# Side-chain changes in a nanobody designed against HPr

The target is the phosphocarrier protein HPr from Bacillota.

Target sequence: MVEKNVTIKNETGLHARPAASLVQFVKKFDESIEIILDNKVADAKSIFNVMSLGISKGTEVTLRVDGENEEKTLEEVFNFIENLAD

Starting nanobody, numbered sequentially along the chain: EVQLVESGGGLVQPGGSLRLSCAASGFTFSDYDLSWVRQAPGKGLEWIGRIDTRGSTYYNPSLQSLVTISRDNSKNTLYLQMNSLRAEDTATYYCAREDVSEEYFRIYWGQGTTVTVSS

All structures and effects described here are computed predictions, and none has been measured in the laboratory.

1. The first mutant combines V100→Y and E102→D in the nanobody's CDR3 loop, and its predicted affinity is lower than that of the starting design. Originally, V100 rests against A20, V23, Q24 and I47 on the target's helices, while the backbone of E102 hydrogen-bonds to target S21. The mutant cannot be placed reliably on HPr. Tyrosine may be too large for the valine's site, but the two effects cannot be separated. The starting design remains the parent sequence.

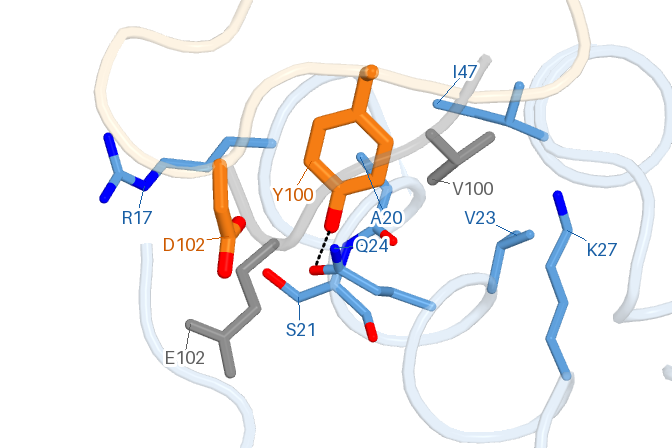
V100→Y and E102→D beside target R17, A20, S21, V23, Q24, K27 and I47, with old side chains gray, new ones orange and target residues blue. Each close-up shows one of several predicted models, with close polar atoms joined by dashes; the text goes by what most predictions agree on, which may be fewer bonds.

2. Pairing R54→H in CDR2 with E102→R leaves predicted affinity about the same. The salt bridge from R54 to target D30 disappears, and R102 only brushes target R17, S21, Q24 and F80, without the earlier backbone hydrogen bonds. Unless the mutations offset each other, neither original residue appears to contribute much. Neither mutation is kept.

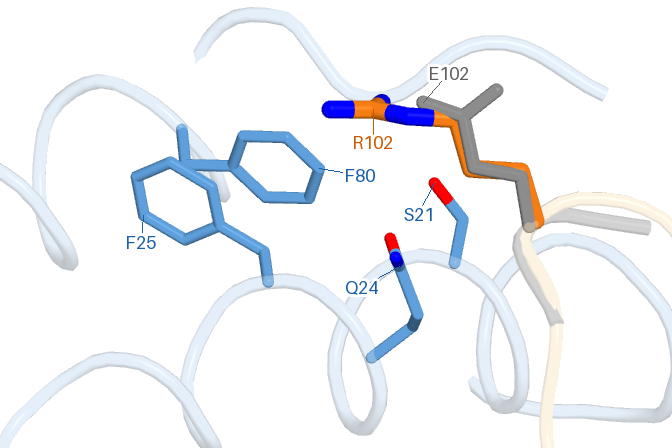
E102→R with target S21, Q24, F25 and F80.

3. S101→T, in CDR3, is level with the parent sequence by the score. Threonine, like serine, lies at the edge of contact with target A20, S21 and Q24, and a backbone hydrogen bond from binder E102 to target S21 is lost without evident cost. The extra methyl group seems to fit but adds nothing, and serine stays.

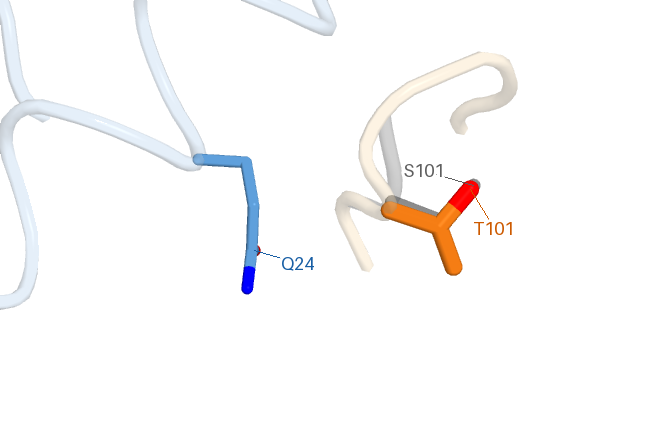
S101→T next to target Q24.

4. R54→K is expected to have little effect on affinity. Lysine preserves the positive charge but only grazes target D30, where arginine forms a salt bridge. Exposed ion pairs often yield little because water competes for both partners, which may be the case here. The parent sequence is unchanged.

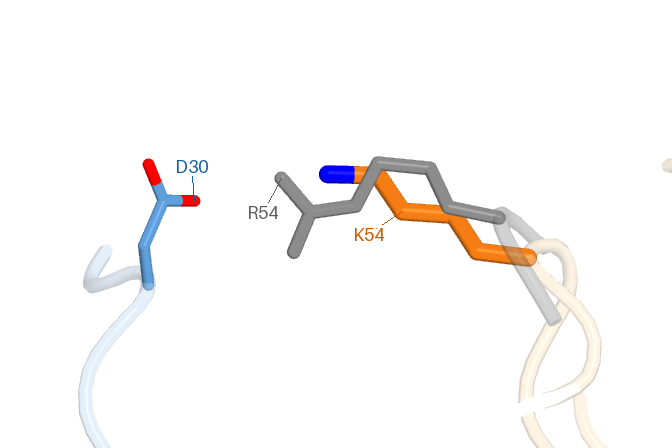
R54→K next to target D30.

5. With E102→Y, predicted affinity is much higher. Glutamate engages target S21 through its backbone, whereas tyrosine lies against S21, Q24 and F25 on that helix. The likely advantage is that a broad aromatic ring covers helical surface, including a nonpolar phenylalanine, for which a carboxylate is poorly suited. This mutant becomes the parent sequence.

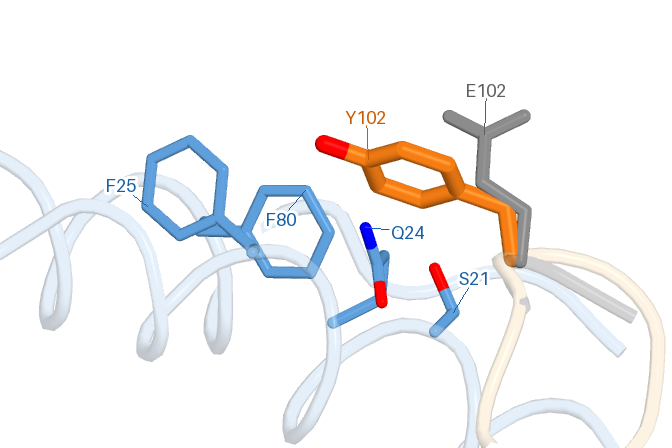
E102→Y with target S21, Q24, F25 and F80.

6. S101→R is expected to reduce affinity sharply. Serine makes only glancing contact with target A20, S21 and Q24, yet arginine in its place leaves no dependable model of the complex. Since threonine is tolerated, the difficulty may be the length or charge of a side chain placed between the binder's closely packed V100 and Y102. The mutation is discarded.

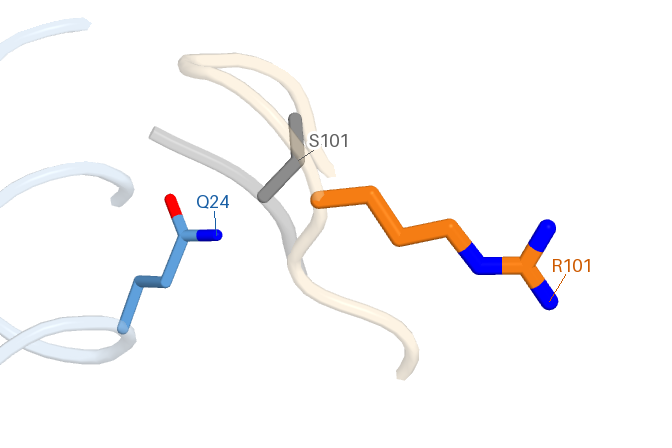
S101→R beside target Q24.

7. The CDR3 mutant F105→N is far inferior by the score. In the parent sequence, phenylalanine covers a hydrophobic patch formed by target A16, A20, I47 and M51. The mutant's position on HPr is uncertain, but a small polar amide would presumably cover this patch poorly and find few hydrogen-bond partners there. F105 is retained.

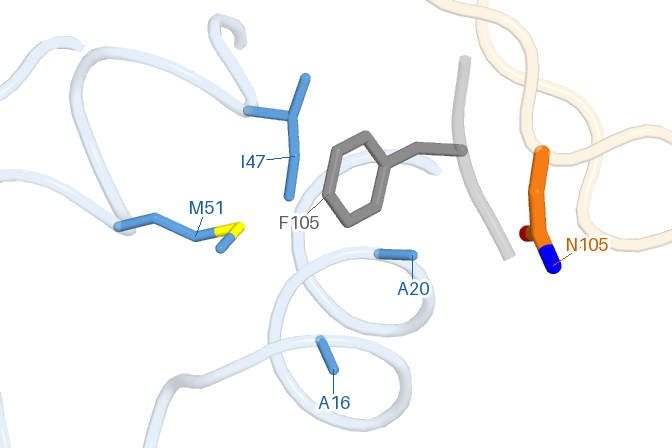
F105→N, laid onto the parent's pose, with target A16, A20, I47 and M51.

8. Predicted affinity falls steeply with Y102→T. The mutation removes the ring that lies along target S21, Q24 and F25, and no well-defined binding arrangement emerges. Threonine retains a hydroxyl group, but its short, branched side chain probably cannot span the same surface. The parent sequence keeps tyrosine.

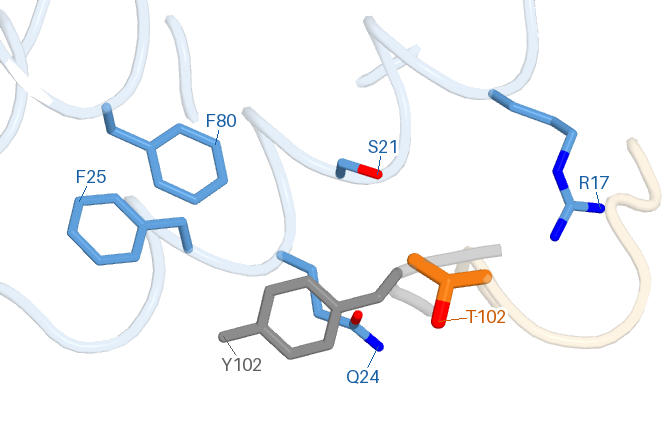
Y102→T with target R17, S21, Q24, F25 and F80.

9. R54→K, now made in the parent sequence carrying Y102, again leaves predicted affinity essentially unchanged. In this background, both arginine and lysine make only marginal contact with target D30. That agrees with a loose, peripheral role for binder position 54, and arginine stays in place.

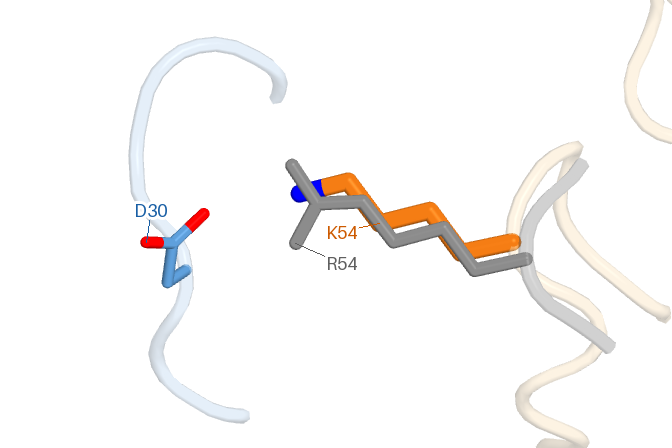
R54→K beside target D30.

10. S101→Y gives a much lower predicted affinity. The new ring only skims target A20, while the neighboring binder residue Y102 loses its packing against target S21 and Q24. Binder E98 also loses a hydrogen bond to the backbone of target F48, and a new contact between binder E103 and target R17 does not compensate. Bulk at position 101 appears to disturb the surrounding loop, so the mutation is not carried forward.

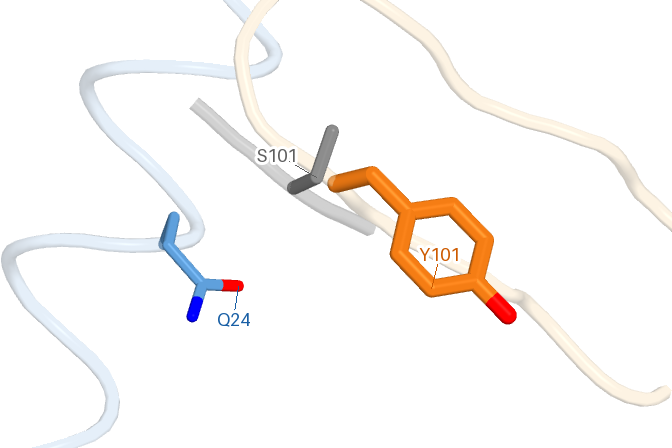
S101→Y beside target Q24.

11. Together, E103→Q and F105→L are expected to reduce affinity greatly. Beforehand, E103 has only slight contact with target R17, whereas F105 covers target A16, A20, I47 and M51. The mutant has no trustworthy bound structure. Leucine, although hydrophobic, may be an inadequate substitute for the flat ring, but the loss of charge at position 103 could also matter. Both mutations are dropped.

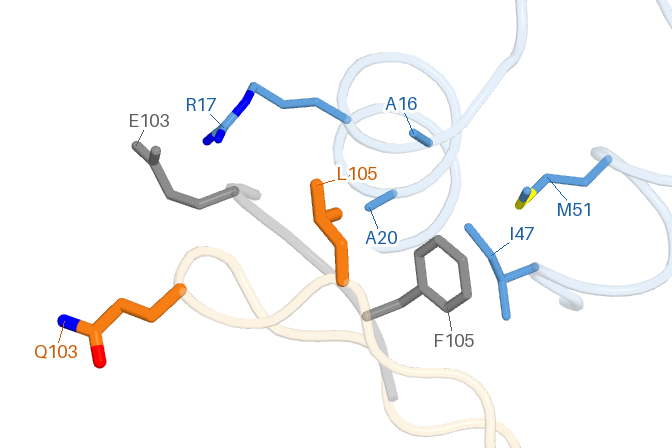
F105→L and E103→Q with target A16, R17, A20, I47 and M51.

12. Y58→H, in CDR2, is expected to enhance affinity. Tyrosine scarcely reaches target D43, while histidine settles against E34 and D43 on the target's strands and hydrogen-bonds to E34. A compact ring with a nitrogen donor plausibly suits this acidic surface better than the larger phenol does. H58 joins Y102 in the parent sequence.

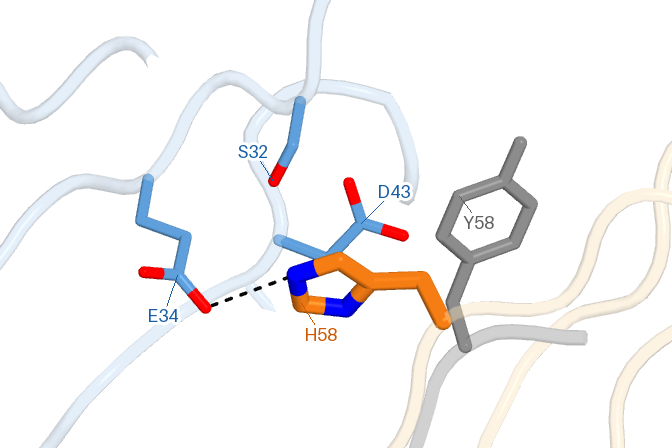
Y58→H with target S32, E34 and D43.

13. The double mutant E103→G, F105→A is far inferior by the score. In the current parent sequence, E103 forms a salt bridge with target R17, which glycine exchanges for a backbone hydrogen bond to target S21. A105 reaches only I47 of the target's hydrophobic patch. Elsewhere, binder V100 trades target A20 for K27, and binder Y102 gains contact with target F80. Uncovering the patch is a plausible cause, although the lost salt bridge may share responsibility. Neither mutation is kept.

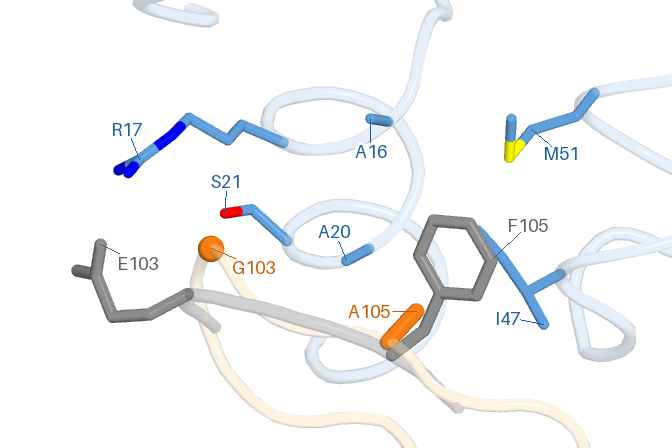
F105→A and E103→G with target A16, R17, A20, S21, I47 and M51.

14. When Y102→T is repeated alongside H58, predicted affinity is again much lower. This time the complex can be modelled, and threonine merely grazes target R17, S21 and Q24, with no contact to F25. This supports the inference that it is too short to replace tyrosine's packing, and Y102 remains.

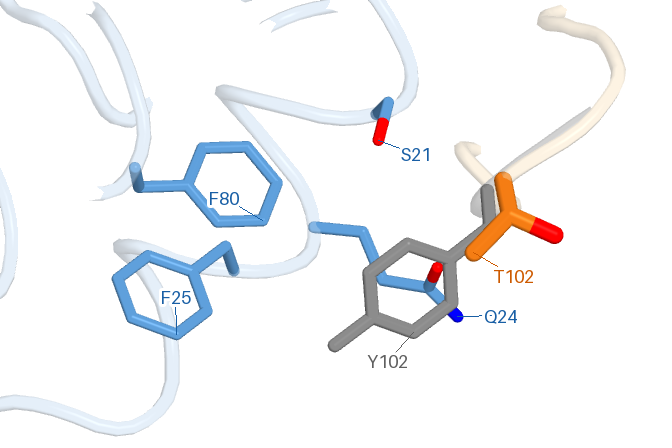
Y102→T with target S21, Q24, F25 and F80.

15. A large loss of predicted affinity follows Y102→D. The mutant has no reliable placement, so its contacts are unknown. Aspartate removes the aromatic surface facing target S21, Q24 and F25, and probably adds a cost for stripping water from a charge. The parent sequence stands.

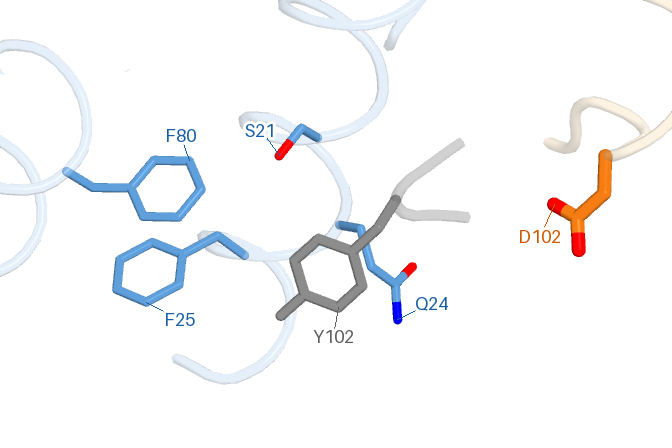
Y102→D, laid onto the parent's pose, with target S21, Q24, F25 and F80.

16. Combining Y102→G with E103→Y lowers predicted affinity. G102 hydrogen-bonds through its backbone to target S21 and Q24, while Y103 leans on target R17 and S21 in place of the salt bridge to R17. Moving the tyrosine one position along the loop thus does not recover the packing on target Q24 and F25, which may explain the loss. The pair is set aside.

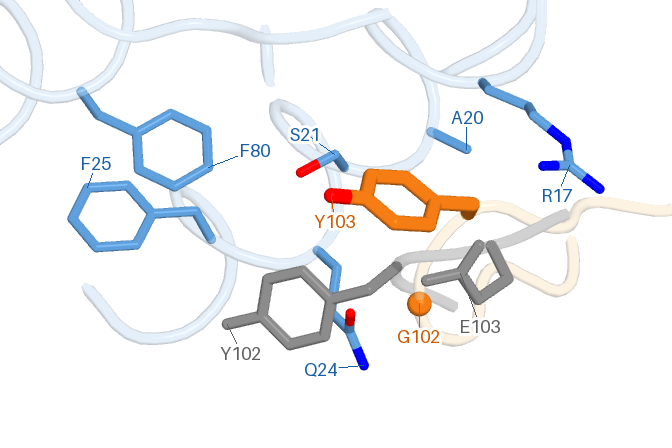
Y102→G and E103→Y with target R17, A20, S21, Q24, F25 and F80.

17. The mutant carrying S56→R in CDR2 and S101→T in CDR3 is superior by the score. S56 has no persistent contact with HPr, whereas the longer, positively charged arginine forms a salt bridge with target D30. T101 keeps the same light contact as serine with target A20, S21 and Q24. The new ion pair is the likelier source of the gain, since S101→T alone is neutral in mutant 3, but neither mutation is isolated in this background. Both enter the parent sequence.

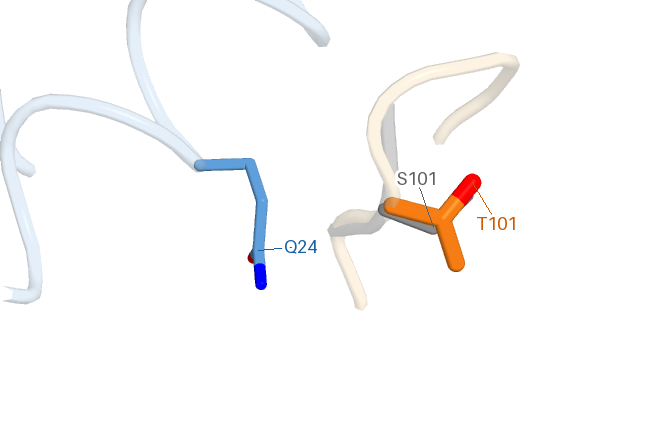
S101→T beside target Q24.

18. For E98→L in CDR3, predicted affinity is far lower. Glutamate sits against target S46 and I47, hydrogen-bonding to S46 and to the backbone of I47 and F48. These target residues mark the start of a helix, where free backbone NH groups favor a carboxylate. Leucine cannot accept such bonds, which probably explains why the mutant finds no settled position on HPr. E98 is retained.

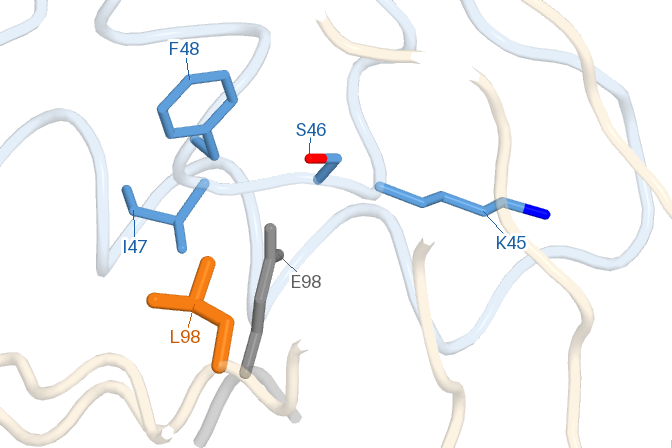
E98→L, laid onto the parent's pose, with target K45, S46, I47 and F48.

19. Y102→G on its own is expected to reduce affinity. Backbone hydrogen bonds to target S21 and Q24 replace the ring's packing. Binder F105 also loses contact with target A20, while binder E103 gains packing against target R17. The penalty is milder than those of threonine and aspartate in earlier backgrounds, perhaps because glycine's flexibility lets the backbone approach the helix with little strain. The mutation is not kept.

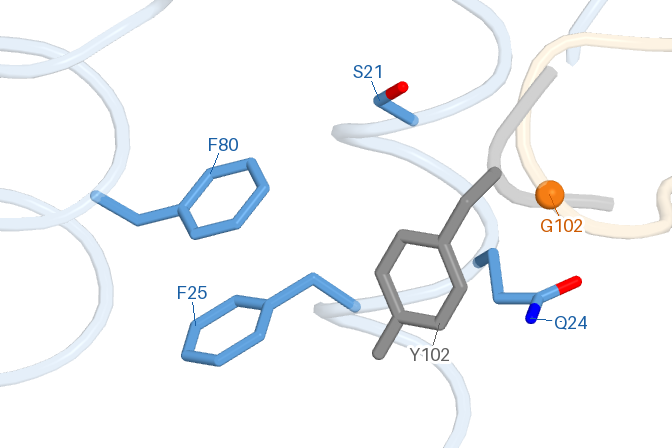
Y102→G with target S21, Q24, F25 and F80.

The best design overall is mutant 17, which carries S56→R, Y58→H, S101→T and E102→Y. Its predicted affinity is much higher than that of the starting nanobody, and its interface is modelled with confidence.

Final sequence: EVQLVESGGGLVQPGGSLRLSCAASGFTFSDYDLSWVRQAPGKGLEWIGRIDTRGRTHYNPSLQSLVTISRDNSKNTLYLQMNSLRAEDTATYYCAREDVTYEYFRIYWGQGTTVTVSS

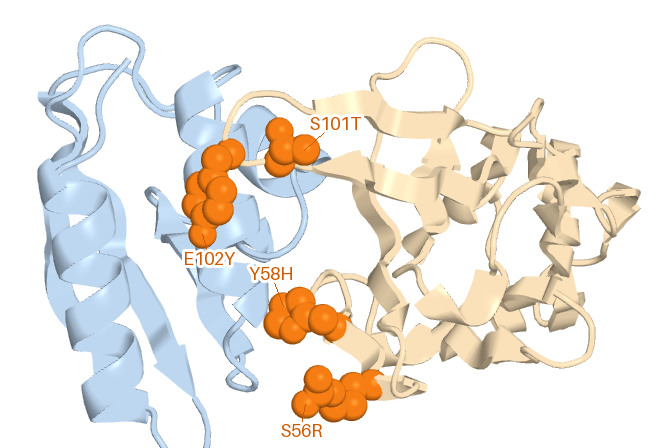
The final complex, with HPr pale blue, the nanobody pale orange and the side chains that differ from the start as orange spheres.

Against HPr, the predictions favor a CDR3 that combines aromatic packing with a well-placed hydrogen-bond acceptor. Tyrosine is the best residue tried at binder position 102, where it covers target S21, Q24 and F25. Phenylalanine at 105 suits the target's hydrophobic patch of A16, A20, I47 and M51, and glutamate at 98 caps the helix beginning after target S46. Between them, binder V100 supplies compact nonpolar packing and E103 pairs with target R17, although neither is varied alone. Position 101 is best kept small, as serine or threonine.

In CDR2, the predictions favor partners for the target's acidic residues: histidine at 58 for E34 and D43, and probably arginine at 56 for D30. Binder position 54 accepts arginine or lysine equally. The model also pairs binder R50 with target D43 and surrounds target F48 with binder V37, L45, W47, I107 and W109, but no mutant tests these binder positions.

The changes to avoid, by these predictions, are bulky residues at 101, small or acidic residues at 102, loss of the aromatic ring at 105, and a nonpolar replacement for the carboxylate at 98.